# Side-chain replacements in a minibinder for a DUF4363 family protein

The target is a DUF4363 family protein from *Paenalkalicoccus suaedae*.

Target sequence: MLITIVLILSFSLYQSQKELDHQYSRALYQTVLATDQFATYLEDSPESNSNIEIYSLTVTNATRNVYGFNSDMSERNREYRELFSDYETAFIEFQEDNVSVEQLASTVRELHTKLMEDYESQ

Starting binder: SEALLRIAQHEARPDKLKALYQALQIRAIIARQQGASPEEMKSIRDQMKETLKAIDQEYEKIDAIVDALKNS

Folding the sequences together gives this model.
């Protein structure tokens, strides 16, 4: 009786962990896509800035989902916070003409590369 | 357990500040579509800057707690 209950609970925990891993992999992939799309936009269409806030919001939304799967105590989230803070700062400085479109694109591409590395290691 | 509670309290503050930042991003999109002045757009950007600074400050507090736990 007790052994059966322990096995059922263990299986339920295992299934829950597998689902969380799958959802985390999807969150990473969505952020990889968002950063690639924004970097490509910046690299290809610098004269059309009317959509730039929408691209930036899309990246922010995607990274927020990735944060939600990791503890704020984790070294991975500490590393992501640094990269994301650098990106958001570069975005605001670009809008103030203190950072070039090429510098912003490079910053977005660096974030993309880190996210892609982590996605591929899943 | 007190350290875990302090971490949980601080984690909630960054989430509220991140939500504020996203609301400011949406506000910037709407303002630009409505033809907001450069002064209004700068005001939104200044609030975004202050919000990012506040987020970083809250994470510095969390990092200090985590580092203290690792050293104890």
């Amino acid at each position: 009786m007790l052994i059966t209950i322990v096995l059922i609970l263990s299986f339920s925990l295992y299934q829950s962990q597998k689902e969380l891993d799958h959802q985390y992999s999807r969150a990473l992939y969505q952020t990889v896509l968002a950063t690639d799309q924004f970097a490509t936009y910046l690299e290809d269409s610098p004269e059309s800035n009317s959509n730039i806030e929408i691209y930036s919001l899309t990246v922010t939304n995607a990274t927020r989902n990735v944060y939600g799967f990791n503890s704020d105590m984790s070294e991975r989230n500490r590393e992501y916070r640094e990269l994301f803070s650098d990106y958001e700062t570069a975005f605001i400085e670009f809008q103030e003409d203190n950072v070039s479109v090429e510098q912003l694109a490079s910053t977005v591409r660096e974030l993309h590369t880190k996210l892609m590395e982590d996605y591929e290691s899943q | 357990s007190e350290a875990l509670l302090r971490i949980a309290q601080h984690e909630a503050r960054p989430d509220k500040l991140k939500a504020l930042y996203q609301a400011l991003q949406i506000r910037a999109i709407i303002a630009r579509q409505q033809g907001a002045s450069p002064e209004e757009m700068k005001s939104i950007r200044d609030q975004m800057k202050e919000t990012l600074k506040a987020i970083d400050q809250e994470y510095e507090k969390i990092d200090a707690i985590v580092d203290a736990l690792k050293n104890s």

None of these binders has been made or tested, so all structures and binding effects are predictions.

## Trial 1: p.Gln25Leu

The predicted effect of p.Gln25Leu is positive. In the binder's second helix, Gln25 lies against target Leu57 and hydrogen-bonds to Thr60. Leucine gives up that bond but reaches target Glu53, Ser56 and Phe91 as well as Leu57, suggesting that this partly nonpolar patch prefers a hydrophobic partner. This becomes the working design, the baseline for comparison until something improves on it.

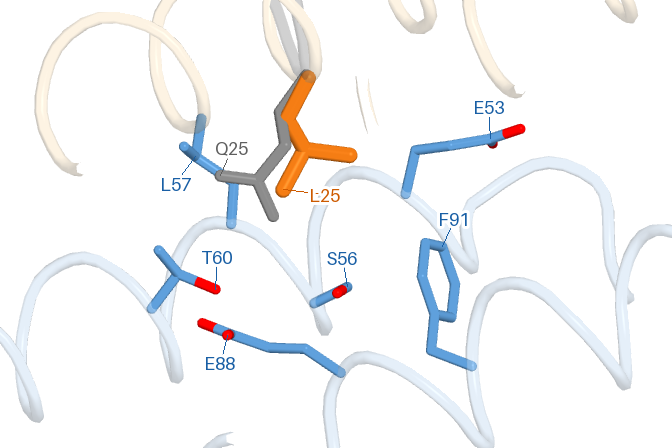
Binder p.Gln25Leu near target Leu57, Thr60 and Phe91, with the old side chain gray, the new one orange and target residues blue. These views use one predicted model apiece and draw its polar contacts as dashes; the text follows the consensus of the predictions, so the two can differ.

## Trial 2: p.Leu69Ile

For p.Leu69Ile, the predicted effect is neutral. Neither side chain at this third-helix position holds a contact with the target, and Leu69 stays.

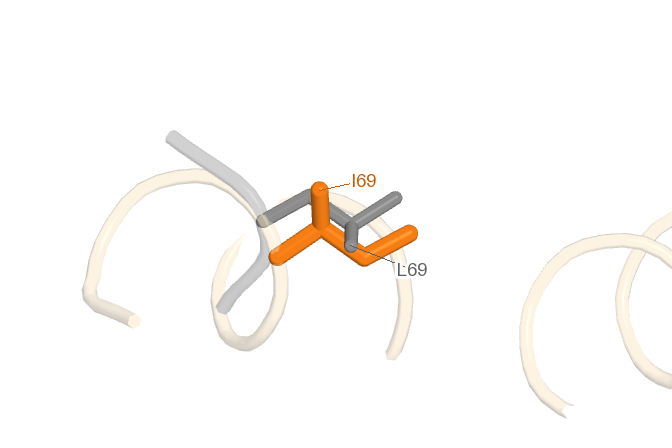
Binder p.Leu69Ile, with no target residue near enough to draw.

## Trial 3: p.Gln22Leu + p.Ala28Lys + p.Met48Lys

These replacements have a negative predicted effect and are dropped. Binder Gln22 hydrogen-bonds to target Asn61 and Arg64, which leucine only grazes. Lys28 adds a salt bridge to target Glu53, and Lys48 a hydrogen bond to Gln95. The lost bonds may outweigh these gains, though no replacement is tested alone.

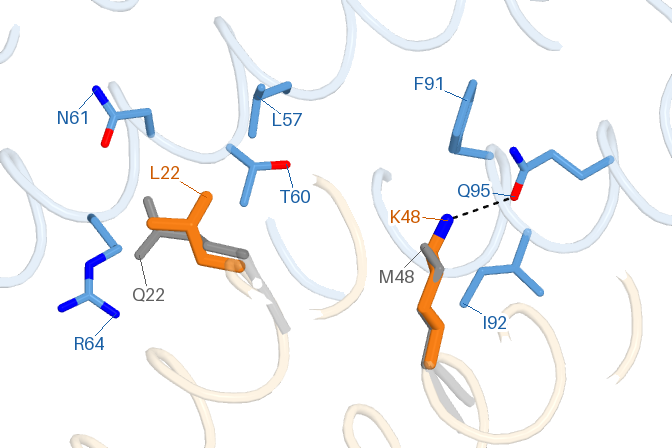
Binder p.Gln22Leu and p.Met48Lys near target Asn61, Arg64, Ile92 and Gln95.

## Trial 4: p.Glu11Asp + p.Ile26Phe + p.Asp56Gly

Together, the three are predicted to be neutral. Binder Asp11 gains a hydrogen bond to the backbone of target Asp72 but still brings like charges together. Phe26 rests on target Leu57 as isoleucine does, and Gly56 loses only a marginal contact with Ser85. The working design stands.

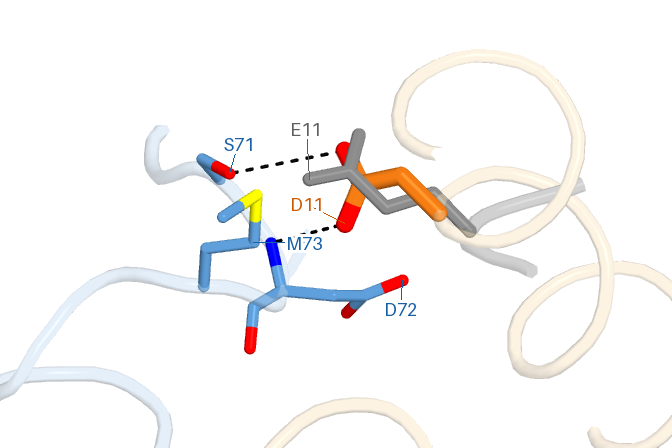
Binder p.Glu11Asp beside target Ser71, Asp72 and Met73.

## Trial 5: p.Asp63Asn

With p.Asp63Asn, the predicted effect is positive. In the binder's third helix, Asp63 forms salt bridges with target Arg78 and Arg81. Asparagine loses both but stays against Arg78, while Arg81 now pairs with binder Asp56 and touches Ile55. That rearrangement may repay the loss, especially as exposed salt bridges often contribute little. Asn63 joins the working design.

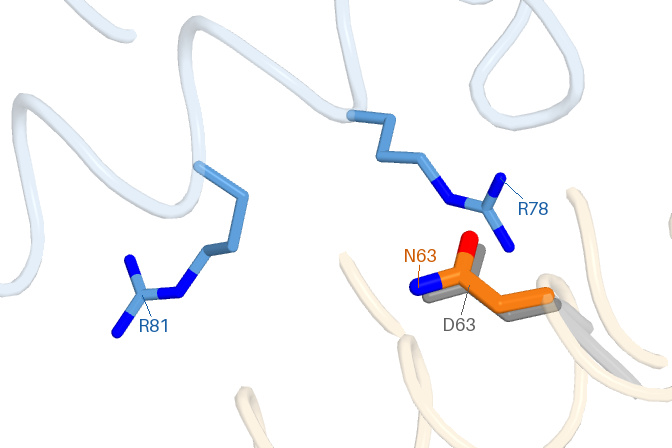
Binder p.Asp63Asn beside target Arg78 and Arg81.

## Trial 6: p.Gln22Lys

The predicted effect of p.Gln22Lys is strongly negative. Lysine keeps the hydrogen bond to target Asn61 but loses the one to Arg64, which also parts from binder Asp15. Glutamine's amide can both donate and accept hydrogen bonds, whereas lysine only donates and probably repels the arginine. Gln22 stays.

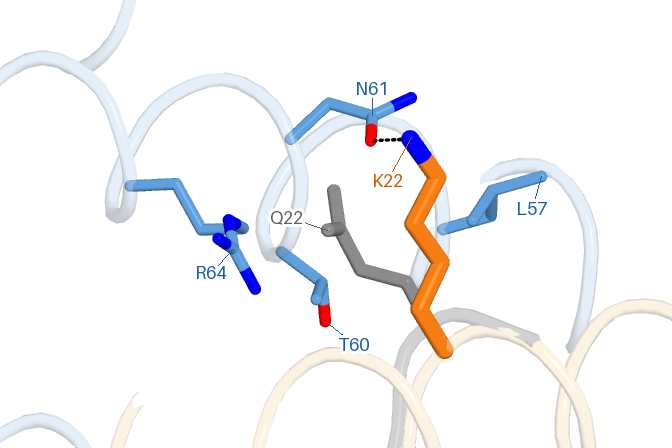
Binder p.Gln22Lys near target Asn61 and Arg64.

## Trial 7: p.Glu11Lys + p.Ile29Leu + p.Asp46Ala

This combination has a large negative predicted effect and is discarded. The charges look favorable: binder Lys11 pairs with target Asp72, and Ala46 removes an acid near Glu96. However, Glu11's hydrogen bonds to target Ser71 and the Asp72 backbone disappear, and Leu29 lacks isoleucine's contact with Leu57. Either loss could matter.

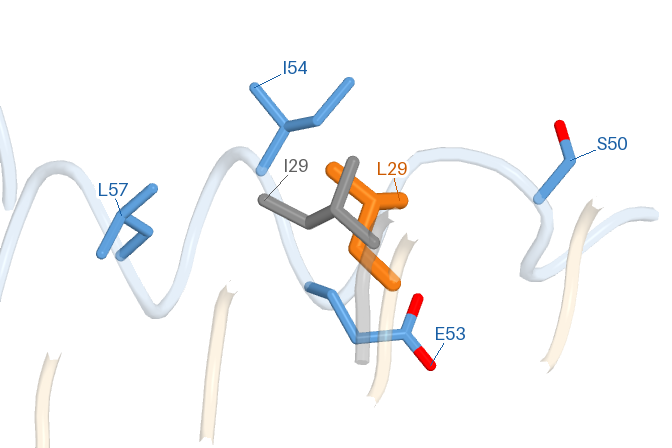
Binder p.Ile29Leu near target Glu53, Ile54 and Leu57.

## Trial 8: p.Ile55Arg

On its own, p.Ile55Arg is neutral in the prediction. The binder trades isoleucine's contact with target Arg81 for a salt bridge to Glu88, while binder Asp56 loses its bridge to Arg81. Gains and losses seem to cancel, and the working design keeps Ile55.

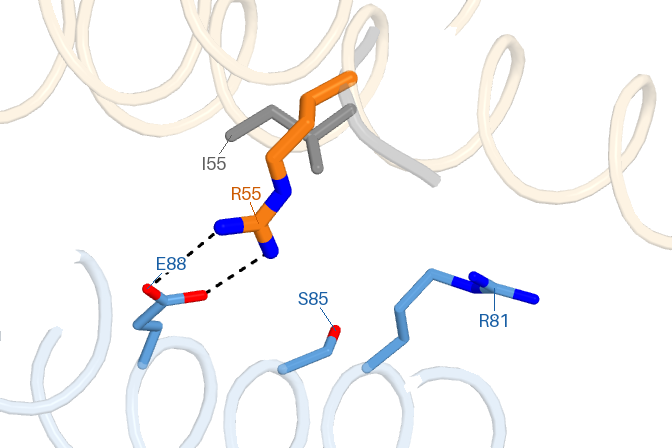
Binder p.Ile55Arg near target Arg81, Ser85 and Glu88.

## Trial 9: p.Arg6Glu + p.Pro14Ile + p.Ala19Gly

Here the predicted effect is strongly negative, and none of the three is kept. Binder position 6 has no lasting target contact, Pro14 only brushes target Asp72, and position 19 skims Arg64 before and after. These contacts explain little. Losing a proline early in the second helix and adding a flexible glycine within it might unsettle the binder itself.

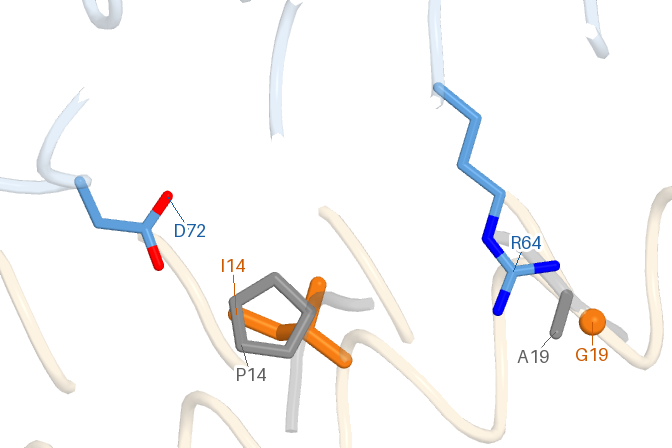
Binder p.Ala19Gly and p.Pro14Ile with target Arg64 and Asp72.

## Trial 10: p.Gln22Asn + p.Ile55Tyr + p.Asn63Asp

The predicted effect of this set is negative by a wide margin. Binder Asn22, shorter than glutamine, bonds to target Asn61 but misses Arg64. Tyr55 makes only glancing contacts, and Asp63 restores its salt bridges by undoing the helpful replacement of trial 5. All three could contribute, and all are dropped.

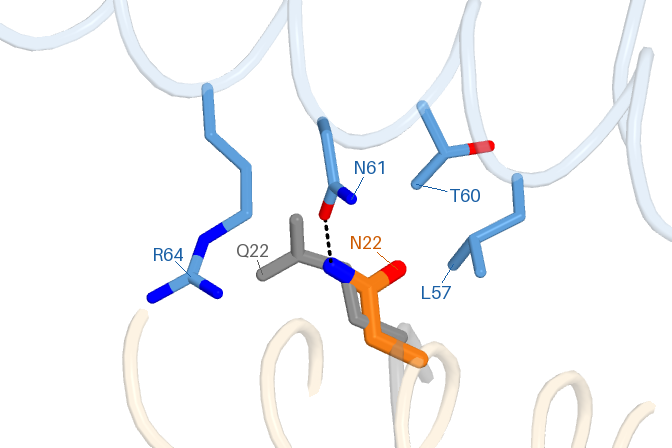
Binder p.Gln22Asn near target Asn61 and Arg64.

## Trial 11: p.Leu5Ala + p.Pro14Val + p.Gln22Glu

These three give a negative predicted effect, leaving the working design unchanged. Binder Ala5 and Val14 have no stable target contacts. Glu22 forms a salt bridge with target Arg64 but loses Asn61. Like the other substitutes for Gln22, it fails to bond to both partners, although losing Pro14 may share the blame.

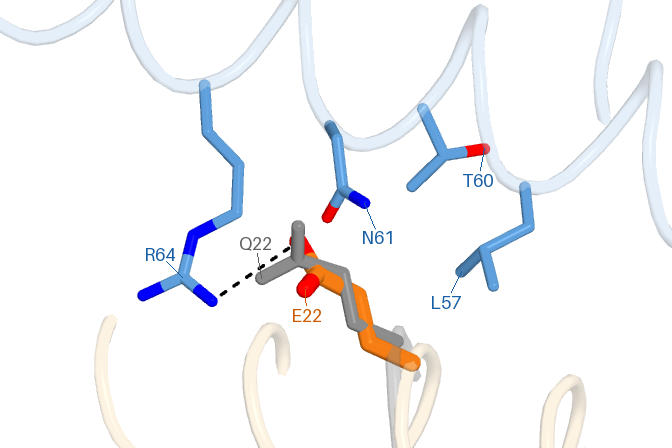
Binder p.Gln22Glu near target Leu57, Thr60, Asn61 and Arg64.

## Trial 12: p.Leu25Phe

For p.Leu25Phe, the predicted effect is sharply negative. Phenylalanine still meets target Ser56, Leu57 and Phe91 but loses Glu53, and nearby binder Ile29 and Arg32 lose contact with target Ile54 and Ser50, respectively. The ring is probably too bulky for close packing here, so Leu25 remains.

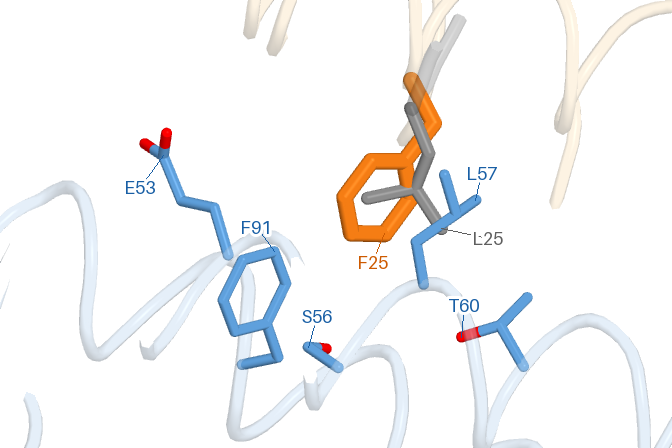
Binder p.Leu25Phe among target Glu53, Ser56, Leu57 and Phe91.

## Trial 13: p.Asp46Ile + p.Ile55Thr + p.Asp56Asn

The combined predicted effect is neutral. Binder Ile46 removes a like charge near target Glu96, but binder Arg45 loses its salt bridge to that residue. Thr55 no longer touches target Arg81, and Asn56 exchanges a bridge to Arg81 for a hydrogen bond to Ser85. Nothing is carried forward.

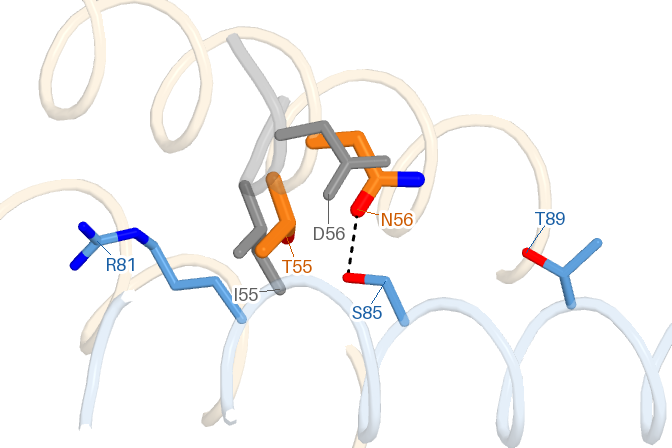
Binder p.Asp56Asn and p.Ile55Thr near target Arg81, Ser85 and Thr89.

## Trial 14: p.Asn63Glu

A large negative effect is predicted for p.Asn63Glu. Glutamate bridges to target Arg81 but leaves Arg78, and binder Ile55 and Asp56 lose their hold on Arg81. As with aspartate, an acid here may draw Arg81 away from other partners, and the longer chain seems to fit less well. Asn63 stays.

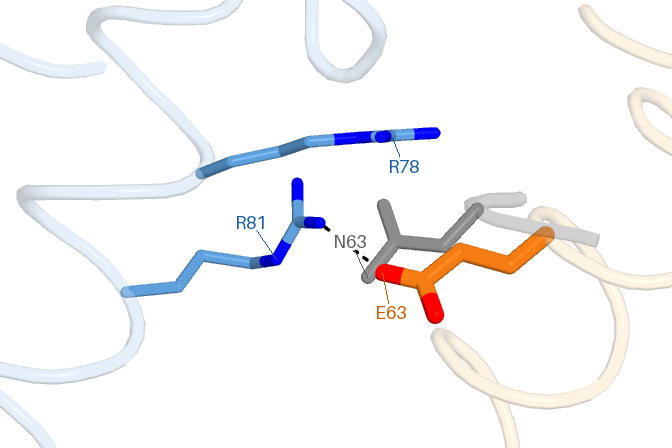
Binder p.Asn63Glu beside target Arg78 and Arg81.

## Trial 15: p.Glu50Ala

The predicted effect of p.Glu50Ala is negligible. Neither residue at this third-helix position engages the target consistently, and the working design retains Glu50.

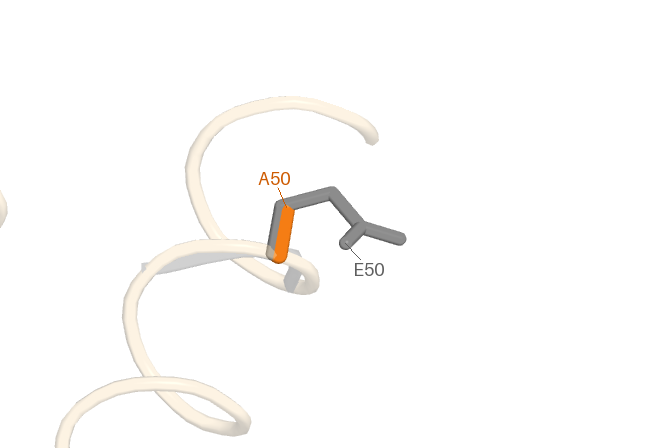
Binder p.Glu50Ala, with no target residue close enough to show.

## Trial 16: p.Lys18Asn + p.Leu52Val + p.Ile55Arg

Together these have a positive predicted effect, and all enter the working design. Binder Lys18 touches target Arg64 and Tyr67 and pairs with Asp72, whereas Asn18 makes a backbone hydrogen bond with Arg64. Val52 keeps leucine's contact with target Glu88, Arg55 forms a salt bridge to it, and binder Met48 settles against Phe91 and Ile92. Because Arg55 alone is neutral, the gain apparently needs Asn18, Val52 or both, perhaps in concert with the arginine.

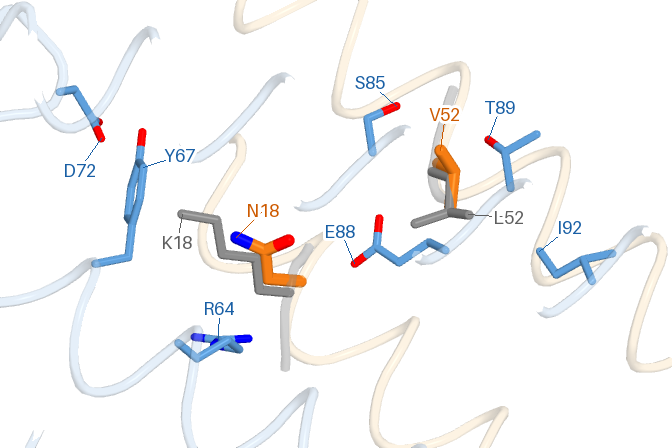
Binder p.Leu52Val and p.Lys18Asn near target Arg64, Tyr67, Asp72 and Glu88.

## The final design

The best design carries p.Lys18Asn + p.Gln25Leu + p.Leu52Val + p.Ile55Arg + p.Asp63Asn. Its predicted binding is far better than the starting binder's, and its interface is modelled with confidence.

Final binder: SEALLRIAQHEARPDKLNALYQALLIRAIIARQQGASPEEMKSIRDQMKETVKARDQEYEKINAIVDALKNS

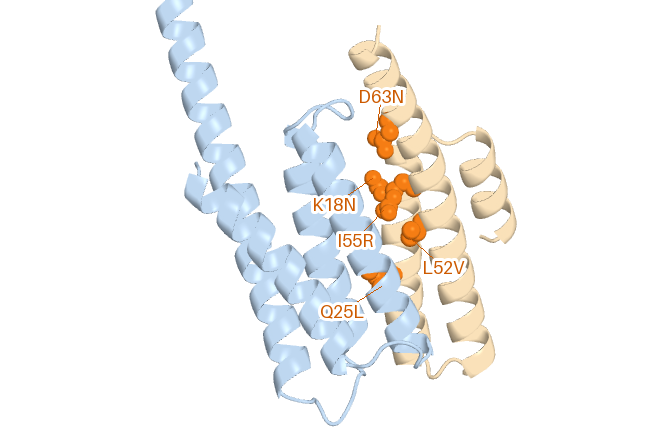
The whole final complex, with the target pale blue, the binder pale orange and side chains that differ from the start as orange spheres.

## What this target wants from a binder

On the binder's second helix, the predictions favor leucine at position 25, against target Leu57 and Phe91, with Ile26 and Ile29 also covering Leu57. Position 22 favors glutamine, whose length and amide let it bond to both target Asn61 and Arg64.

On the third helix, they favor neutral asparagine at 63, beside target Arg78 and Arg81. Val52 and Arg55 facing target Glu88 are supported only as a set with Asn18. Binder Met48 covers target Phe91 and Ile92, while salt bridges join binder Arg32 to Glu53, Arg45 and Lys49 to Glu96, and Asp67 to Arg78, though no trial tests these contacts individually.

The predictions argue against phenylalanine at binder position 25, lysine at 22 and acids at 63, especially glutamate. Other replacements of Gln22, and those of Pro14, also fare poorly, but only in combinations. An added salt bridge is no assurance of better predicted binding, and the replacements tried at the noncontacting positions 50 and 69 change little.